Side-chain swaps in a minibinder against a 2Fe-2S ferredoxin-type protein

The target was a 2Fe-2S ferredoxin-type domain-containing protein from Silvanigrellales.

Target sequence: MEKIPSAEILSKSVKITVLNKLGKTIDEFDMRAGTNLWVFLRKRGLPIGAACSGVGVCGACHVKVISSDMNSISEKNDFEKETLIKNQKSEKERLACLCRVFSDIKIQADYW

Starting binder sequence: SSPETRLKRRQIRKIMRIVKKYAHNPEVRRKGRTQRKVLRENPISKIPLMIVDNWLDLAEDLAEMAEKADAAAAS

All structures and binding changes described here were computed predictions, and none was measured.

The first trial, N42Y, scored about level with the starting design. Asn42, in a binder loop, only grazed the target's Phe79, whereas tyrosine rested against that ring. Pairing two aromatic side chains can be favorable, but the added contact brought no clear advantage here, and the starting design remained the current lead.

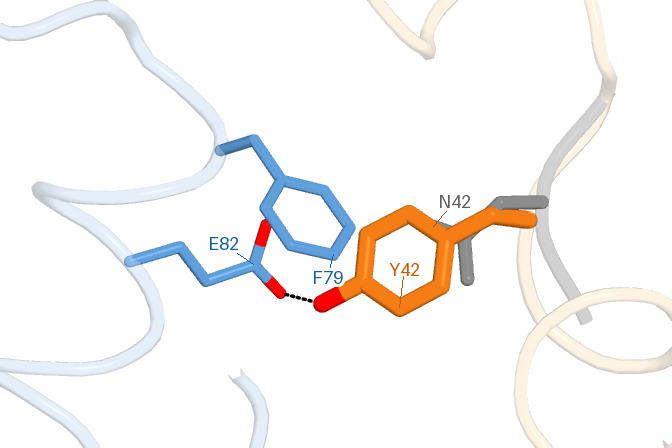
The N42Y swap, with the old side chain in gray, the new one in orange, and the target's Phe79 and Glu82 in blue. These views use one predicted model apiece and draw its polar contacts as dashes; the description keeps to bonds found in a majority of the models.

Q35I, in the binder's second helix, had an essentially neutral predicted effect. Isoleucine settled against the target's Val55, which glutamine had hardly reached, and the binder's Glu27 and Lys31 gained hydrogen bonds to target Ser53. However, the binder's Val38 lost its own contact with Val55, so the gains may have been offset. The swap was not kept.

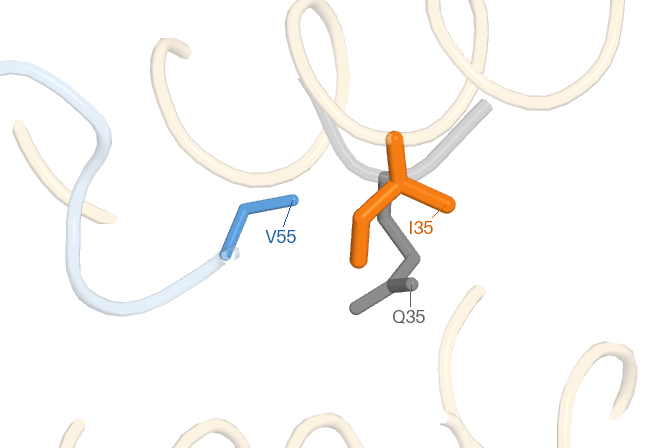
The Q35I swap beside the target's Val55.

D53E, in the third helix, also made little difference to the score and was set aside. Asp53 had lain at the fringe of the target's Arg100, and Glu53 formed a backbone hydrogen bond to it. The longer acid made no salt bridge, which may be why its extra reach counted for little.

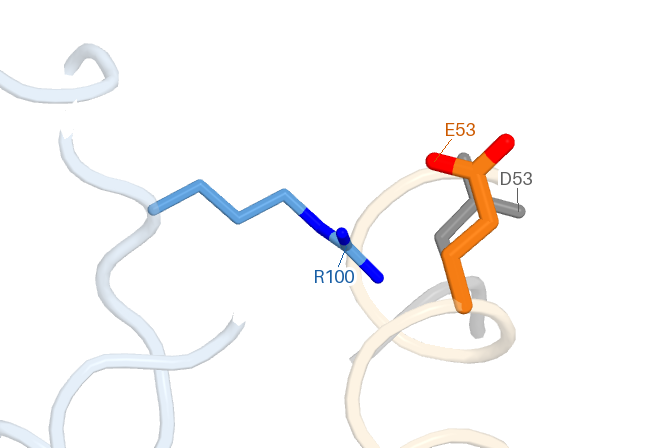
The D53E swap near the target's Arg100.

K31H scored above the starting design and became the current lead. Lys31, in the second helix, had only brushed the target's Ser53 and Val55. Histidine hydrogen-bonded to the backbone of Ser53 and lay against Val55. Nearby, the binder's Arg30 gained packing with target Cys52 and Ser53, and its Gln35 met Val55 as its Val38 lost that contact. A compact ring with polar nitrogens probably suited this target loop, which offered both backbone groups and a nonpolar side chain.

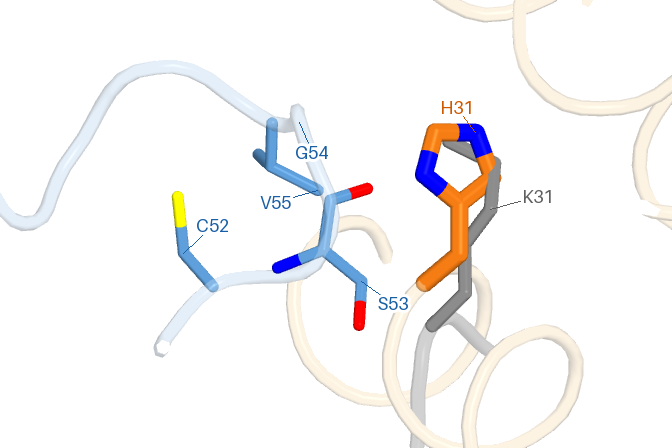
The K31H swap with the target's Cys52, Ser53, Gly54 and Val55.

The predicted effect of D61F was strongly positive, and it was carried forward with His31. In the current lead, Asp61 of the third helix had packed only against the target's Val39. Phenylalanine reached across Trp38, Val39, Arg42 and Lys43 on a target helix. An acid might seem the natural partner for a patch with two basic residues, but arginine and lysine also have long hydrocarbon stems. Together with tryptophan and valine, these likely formed a surface better covered by a broad nonpolar ring.

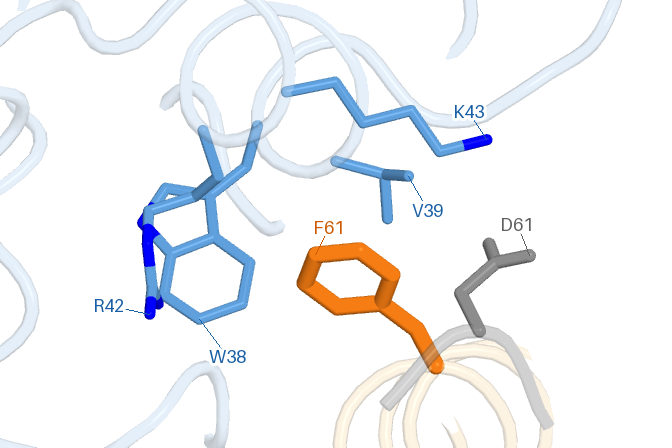
The D61F swap with the target's Trp38, Val39, Arg42 and Lys43.

F61S was inferior to the current lead by the score, so phenylalanine stayed. Serine retained the contact with target Val39 but was too short to reach Trp38, Arg42 or Lys43. A new contact between the binder's Met50 and target Asn77 apparently could not make up for uncovering that patch.

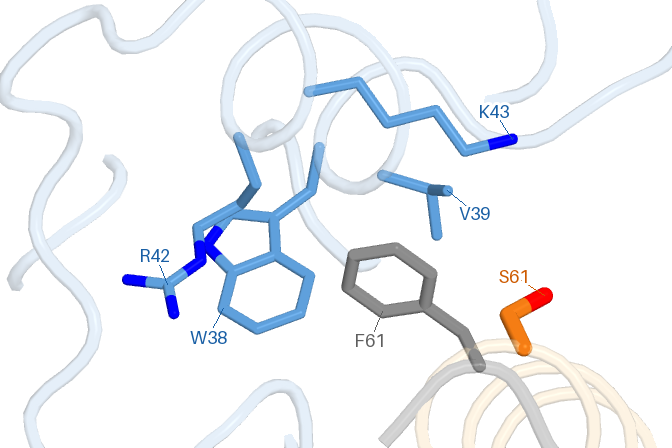
The F61S swap facing the target's Trp38, Val39, Arg42 and Lys43.

E27W scored far below the current lead and was dropped. Glu27, in the second helix, had formed a salt bridge with the target's Arg42. Tryptophan leaned on that arginine and preserved a backbone hydrogen bond to target Ser53, but could not pair with the charge. Losing the salt bridge was the likeliest cause, though the added bulk may have contributed. The same arginine thus seemed to favor a ring from position 61 and an acid from position 27.

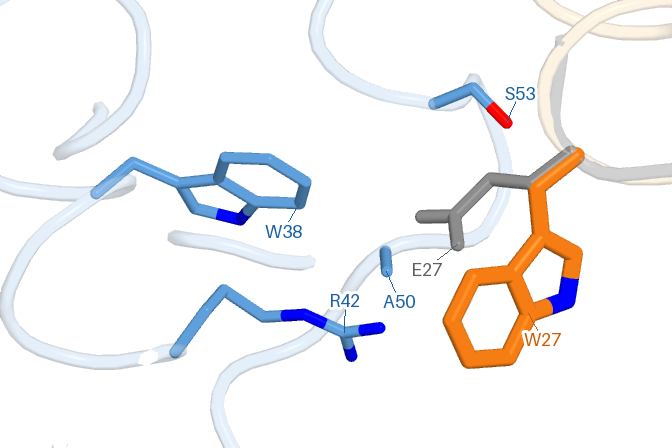
The E27W swap among the target's Trp38, Arg42, Ala50 and Ser53.

L58V, in the third helix, was superior by the score and joined His31 and Phe61 in the current lead. Valine kept leucine's contacts with the target's Trp38 and Gly54 while giving up Asn36. The binder's Asn54 moved its hydrogen bond from the backbone of target Cys97 to that of Leu98 and packed against Leu98, while the binder's Pro48 met target Asn77. The smaller side chain may have let neighboring parts of the binder sit better, since the new contacts all arose away from the swapped residue.

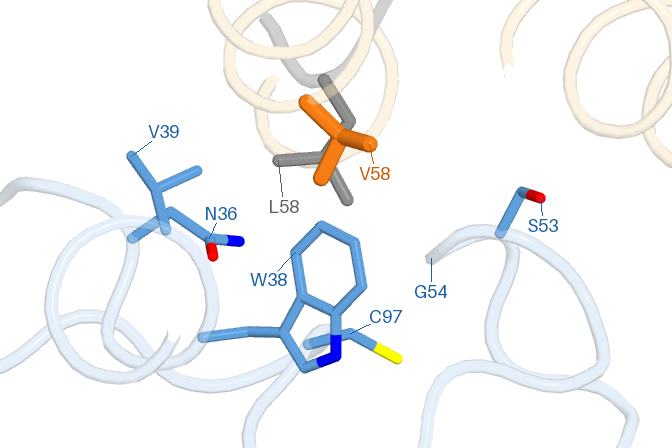
The L58V swap with the target's Asn36, Trp38, Val39, Ser53, Gly54 and Cys97.

F61Q had a large negative predicted effect and was not kept. Of the target residues that the ring had covered, glutamine held only Val39. The binder's Glu27, Pro48 and Asp57 also lost contacts with target Ser53, Asn77 and Asn36, respectively. In return, the binder's Val58 gained packing with target Asn36 and Val39, and its Glu64 formed a salt bridge with Lys43. Even with those additions, a flexible polar side chain appeared to be a poor substitute for the ring.

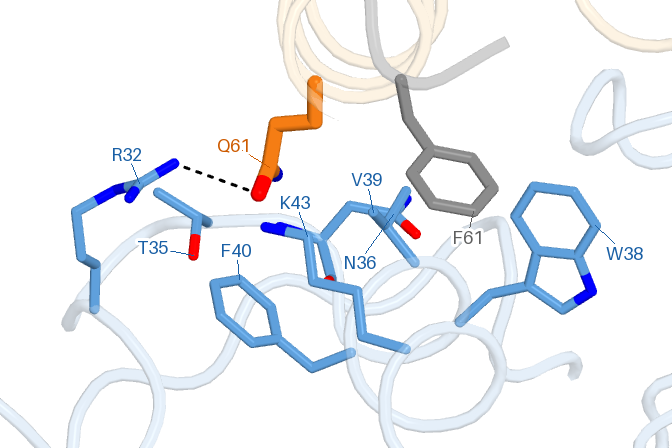
The F61Q swap with target residues including Asn36, Trp38, Val39 and Lys43.

With W55V, the design fell far below the current lead in score, and tryptophan was retained. The binder's Trp55, in the third helix, had both packed against the target's Val55 and hydrogen-bonded to its backbone. The replacement valine still touched that residue but had no side-chain donor for the bond. The binder's Glu27 and Arg30 also lost contacts with target Ser53, and its Asn54 lost the bond to Leu98 while gaining a backbone bond to Asn36. The indole probably mattered both for its hydrogen bond and for supporting the surrounding fit.

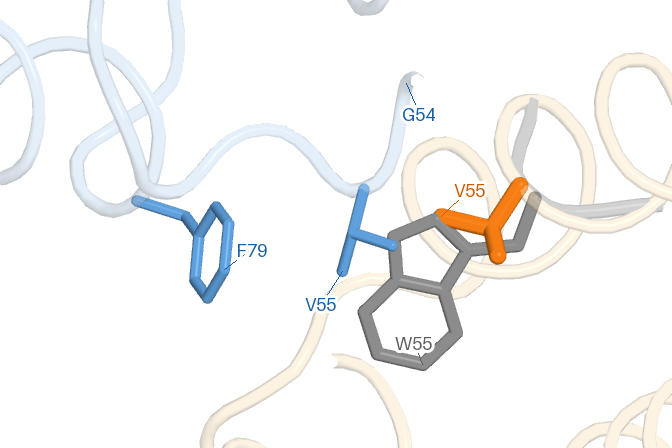
The binder's W55V swap beside the target's Gly54, Val55 and Phe79.

The predicted effect of N54F was negative, leaving the current lead unchanged. Asn54, in the third helix, had hydrogen-bonded to the target's Asn36 and the backbone of Leu98. Phenylalanine spread over target Leu98, Cys99 and Arg100 but could make neither bond, and the binder's Pro48 lost touch with target Asn77. Polar partners seemed more valuable at this spot than wider nonpolar coverage.

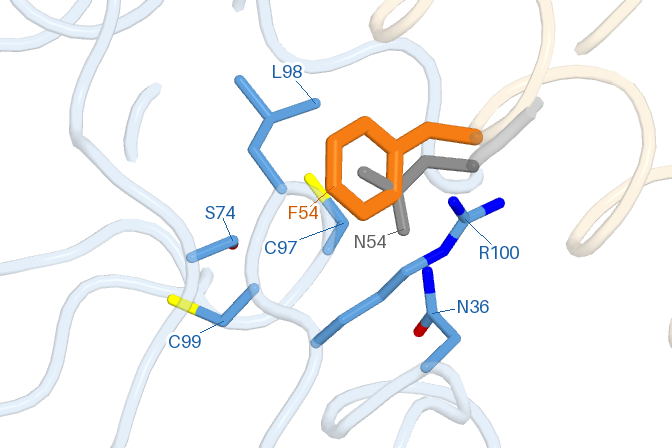
The N54F swap with target residues including Asn36, Leu98, Cys99 and Arg100.

T34V, in the second helix, was comparable to the current lead by the score and was not adopted. Threonine and valine have nearly the same branched shape, and both rested against the target's Val55. The threonine hydroxyl therefore appeared to contribute little.

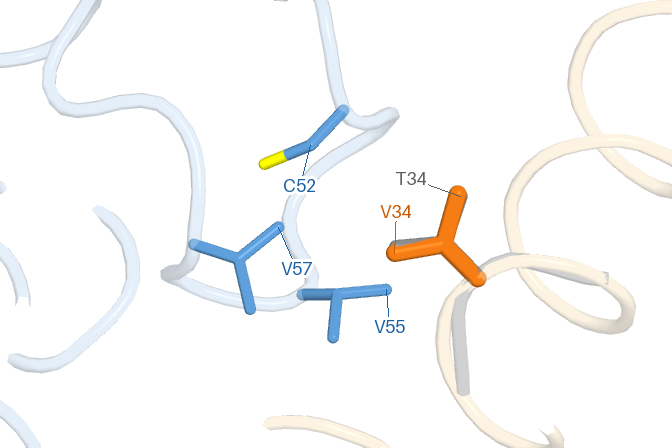
The T34V swap near the target's Cys52, Val55 and Val57.

F61A scored below the current lead and was discarded. Like serine and glutamine, alanine touched target Val39 without covering Trp38, Arg42 or Lys43. The binder's Leu62 picked up a contact with Trp38, while its Asn54 lost the hydrogen bond to target Leu98. Since alanine is nonpolar, the result suggested that this position needed breadth as well as hydrophobic character.

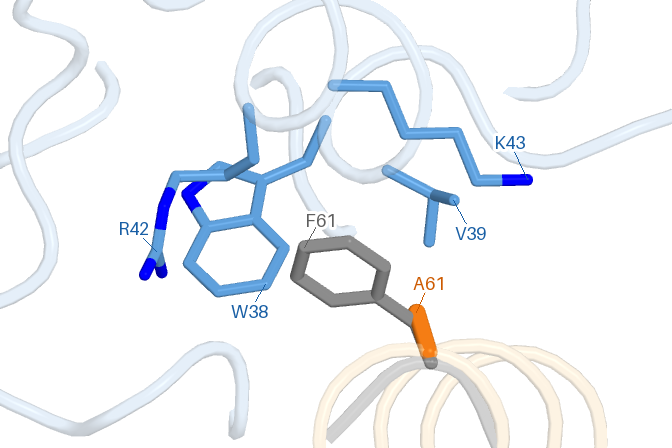
The F61A swap opposite the target's Trp38, Val39, Arg42 and Lys43.

D53Q left the score about where it was, and Asp53 stayed. In the current lead, this aspartate made a backbone hydrogen bond to the target's Arg100, whereas glutamine made only glancing contact. Neither that bond nor the negative charge at position 53 seemed important.

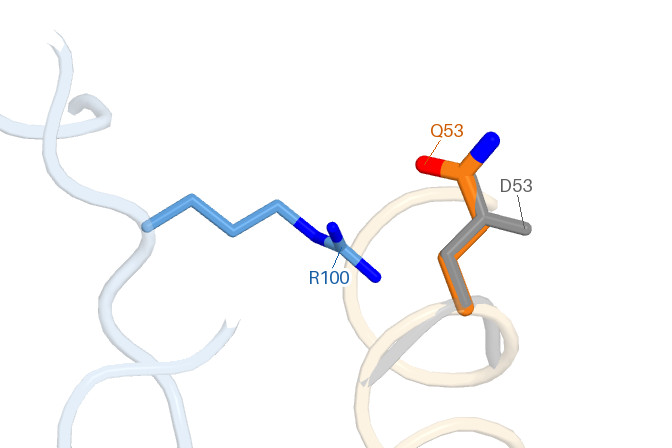
The D53Q swap beside the target's Arg100.

For I51S, in the third helix, the predicted effect was roughly neutral, and the swap was not carried forward. Isoleucine had nestled against the target's Asn77, Phe79 and Leu98. Serine exchanged that packing for a hydrogen bond to Asn77. Meanwhile, the binder's Lys46 formed a salt bridge with target Glu82, and its Pro48 reached Phe79. These gains plausibly balanced the lost nonpolar contact.

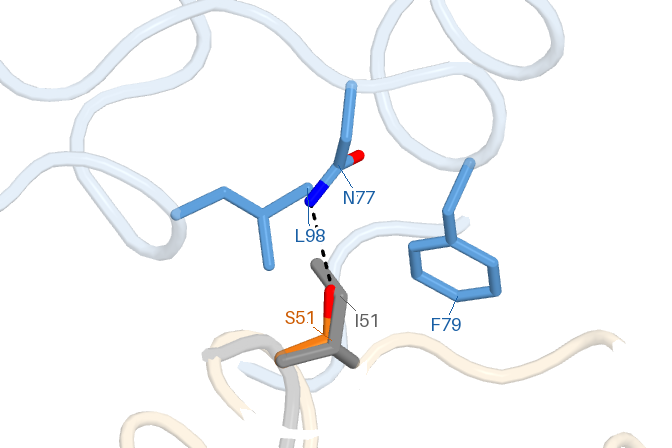
The I51S swap with the target's Asn77, Phe79 and Leu98.

N54D scored on a par with the current lead, which kept its asparagine. Aspartate preserved the hydrogen bond to target Asn36 and the packing against Leu98, lost the bond to the Leu98 backbone, and added a salt bridge with Arg100. Set beside N54F, this suggested that the site accepted either a neutral or an acidic side chain, provided it was small and able to hydrogen-bond.

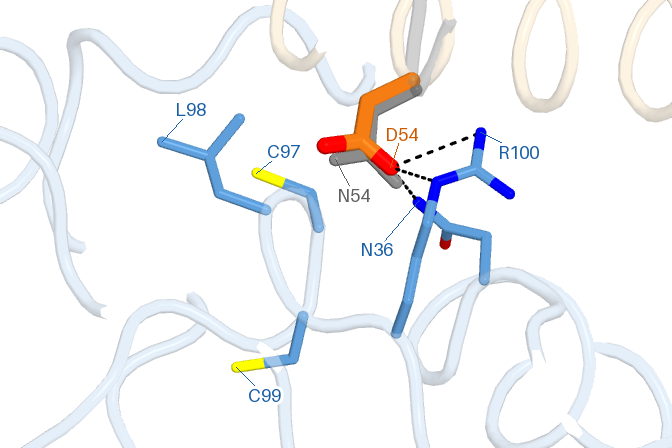
The N54D swap among the target's Asn36, Cys97, Leu98, Cys99 and Arg100.

I51V had a positive predicted effect and entered the current lead. Valine, one carbon smaller than isoleucine, stayed against the target's Phe79 and Leu98 but no longer packed against Asn77. As with serine, the binder's Pro48 gained contact with Phe79. A reasonable reading is that both smaller residues let the proline approach, but only valine also preserved the nonpolar packing at position 51.

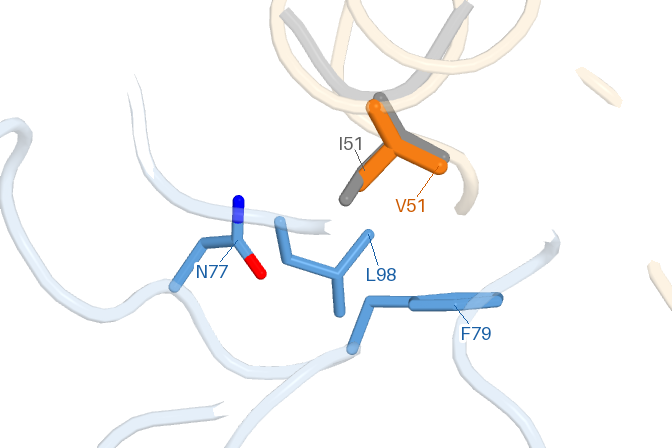
The I51V swap beside the target's Asn77, Phe79 and Leu98.

D53E, tried again on this updated lead, once more had a negligible predicted effect and was left out. This time aspartate held the backbone hydrogen bond to target Arg100 and glutamate only skimmed that residue, the reverse of the earlier trial. A bond that came and went without moving the outcome was probably incidental.

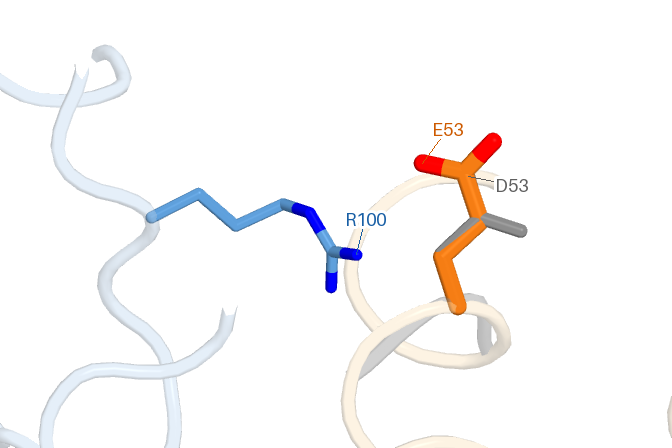
The repeated D53E swap with the target's Arg100.

The best design overall combined K31H, I51V, L58V and D61F. It scored far above the starting design, and its interface was predicted with confidence.

Final binder sequence: SSPETRLKRRQIRKIMRIVKKYAHNPEVRRHGRTQRKVLRENPISKIPLMVVDNWLDVAEFLAEMAEKADAAAAS

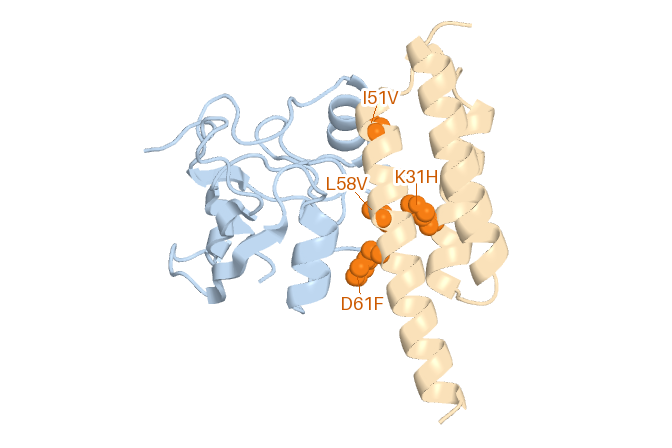
The whole final complex, with the target in pale blue, the binder in pale orange, and side chains that differ from the start as orange spheres.

Taken together, the predictions favored a binder that met this target mainly through its second and third helices. On the second, they favored Glu27 to pair with target Arg42, and His31 to bond with the Ser53 backbone while resting on Val55. On the third, they favored a broad ring at position 61 to cover target Trp38, Val39, Arg42 and Lys43, and Trp55 to combine packing with a hydrogen bond to the target's backbone. Compact valines were preferred at positions 51 and 58, and position 54 was best served by a small polar residue, asparagine or aspartate. The binder's Asp57 also paired with target Arg100, although no trial tested its importance.

The swaps tried at binder positions 34, 35, 42 and 53 made little difference. The changes to avoid, by these predictions, were a small or polar residue at 61, a small nonpolar one in place of Trp55, and a bulky aromatic at 27 or 54, where it displaced a salt bridge or hydrogen bonds.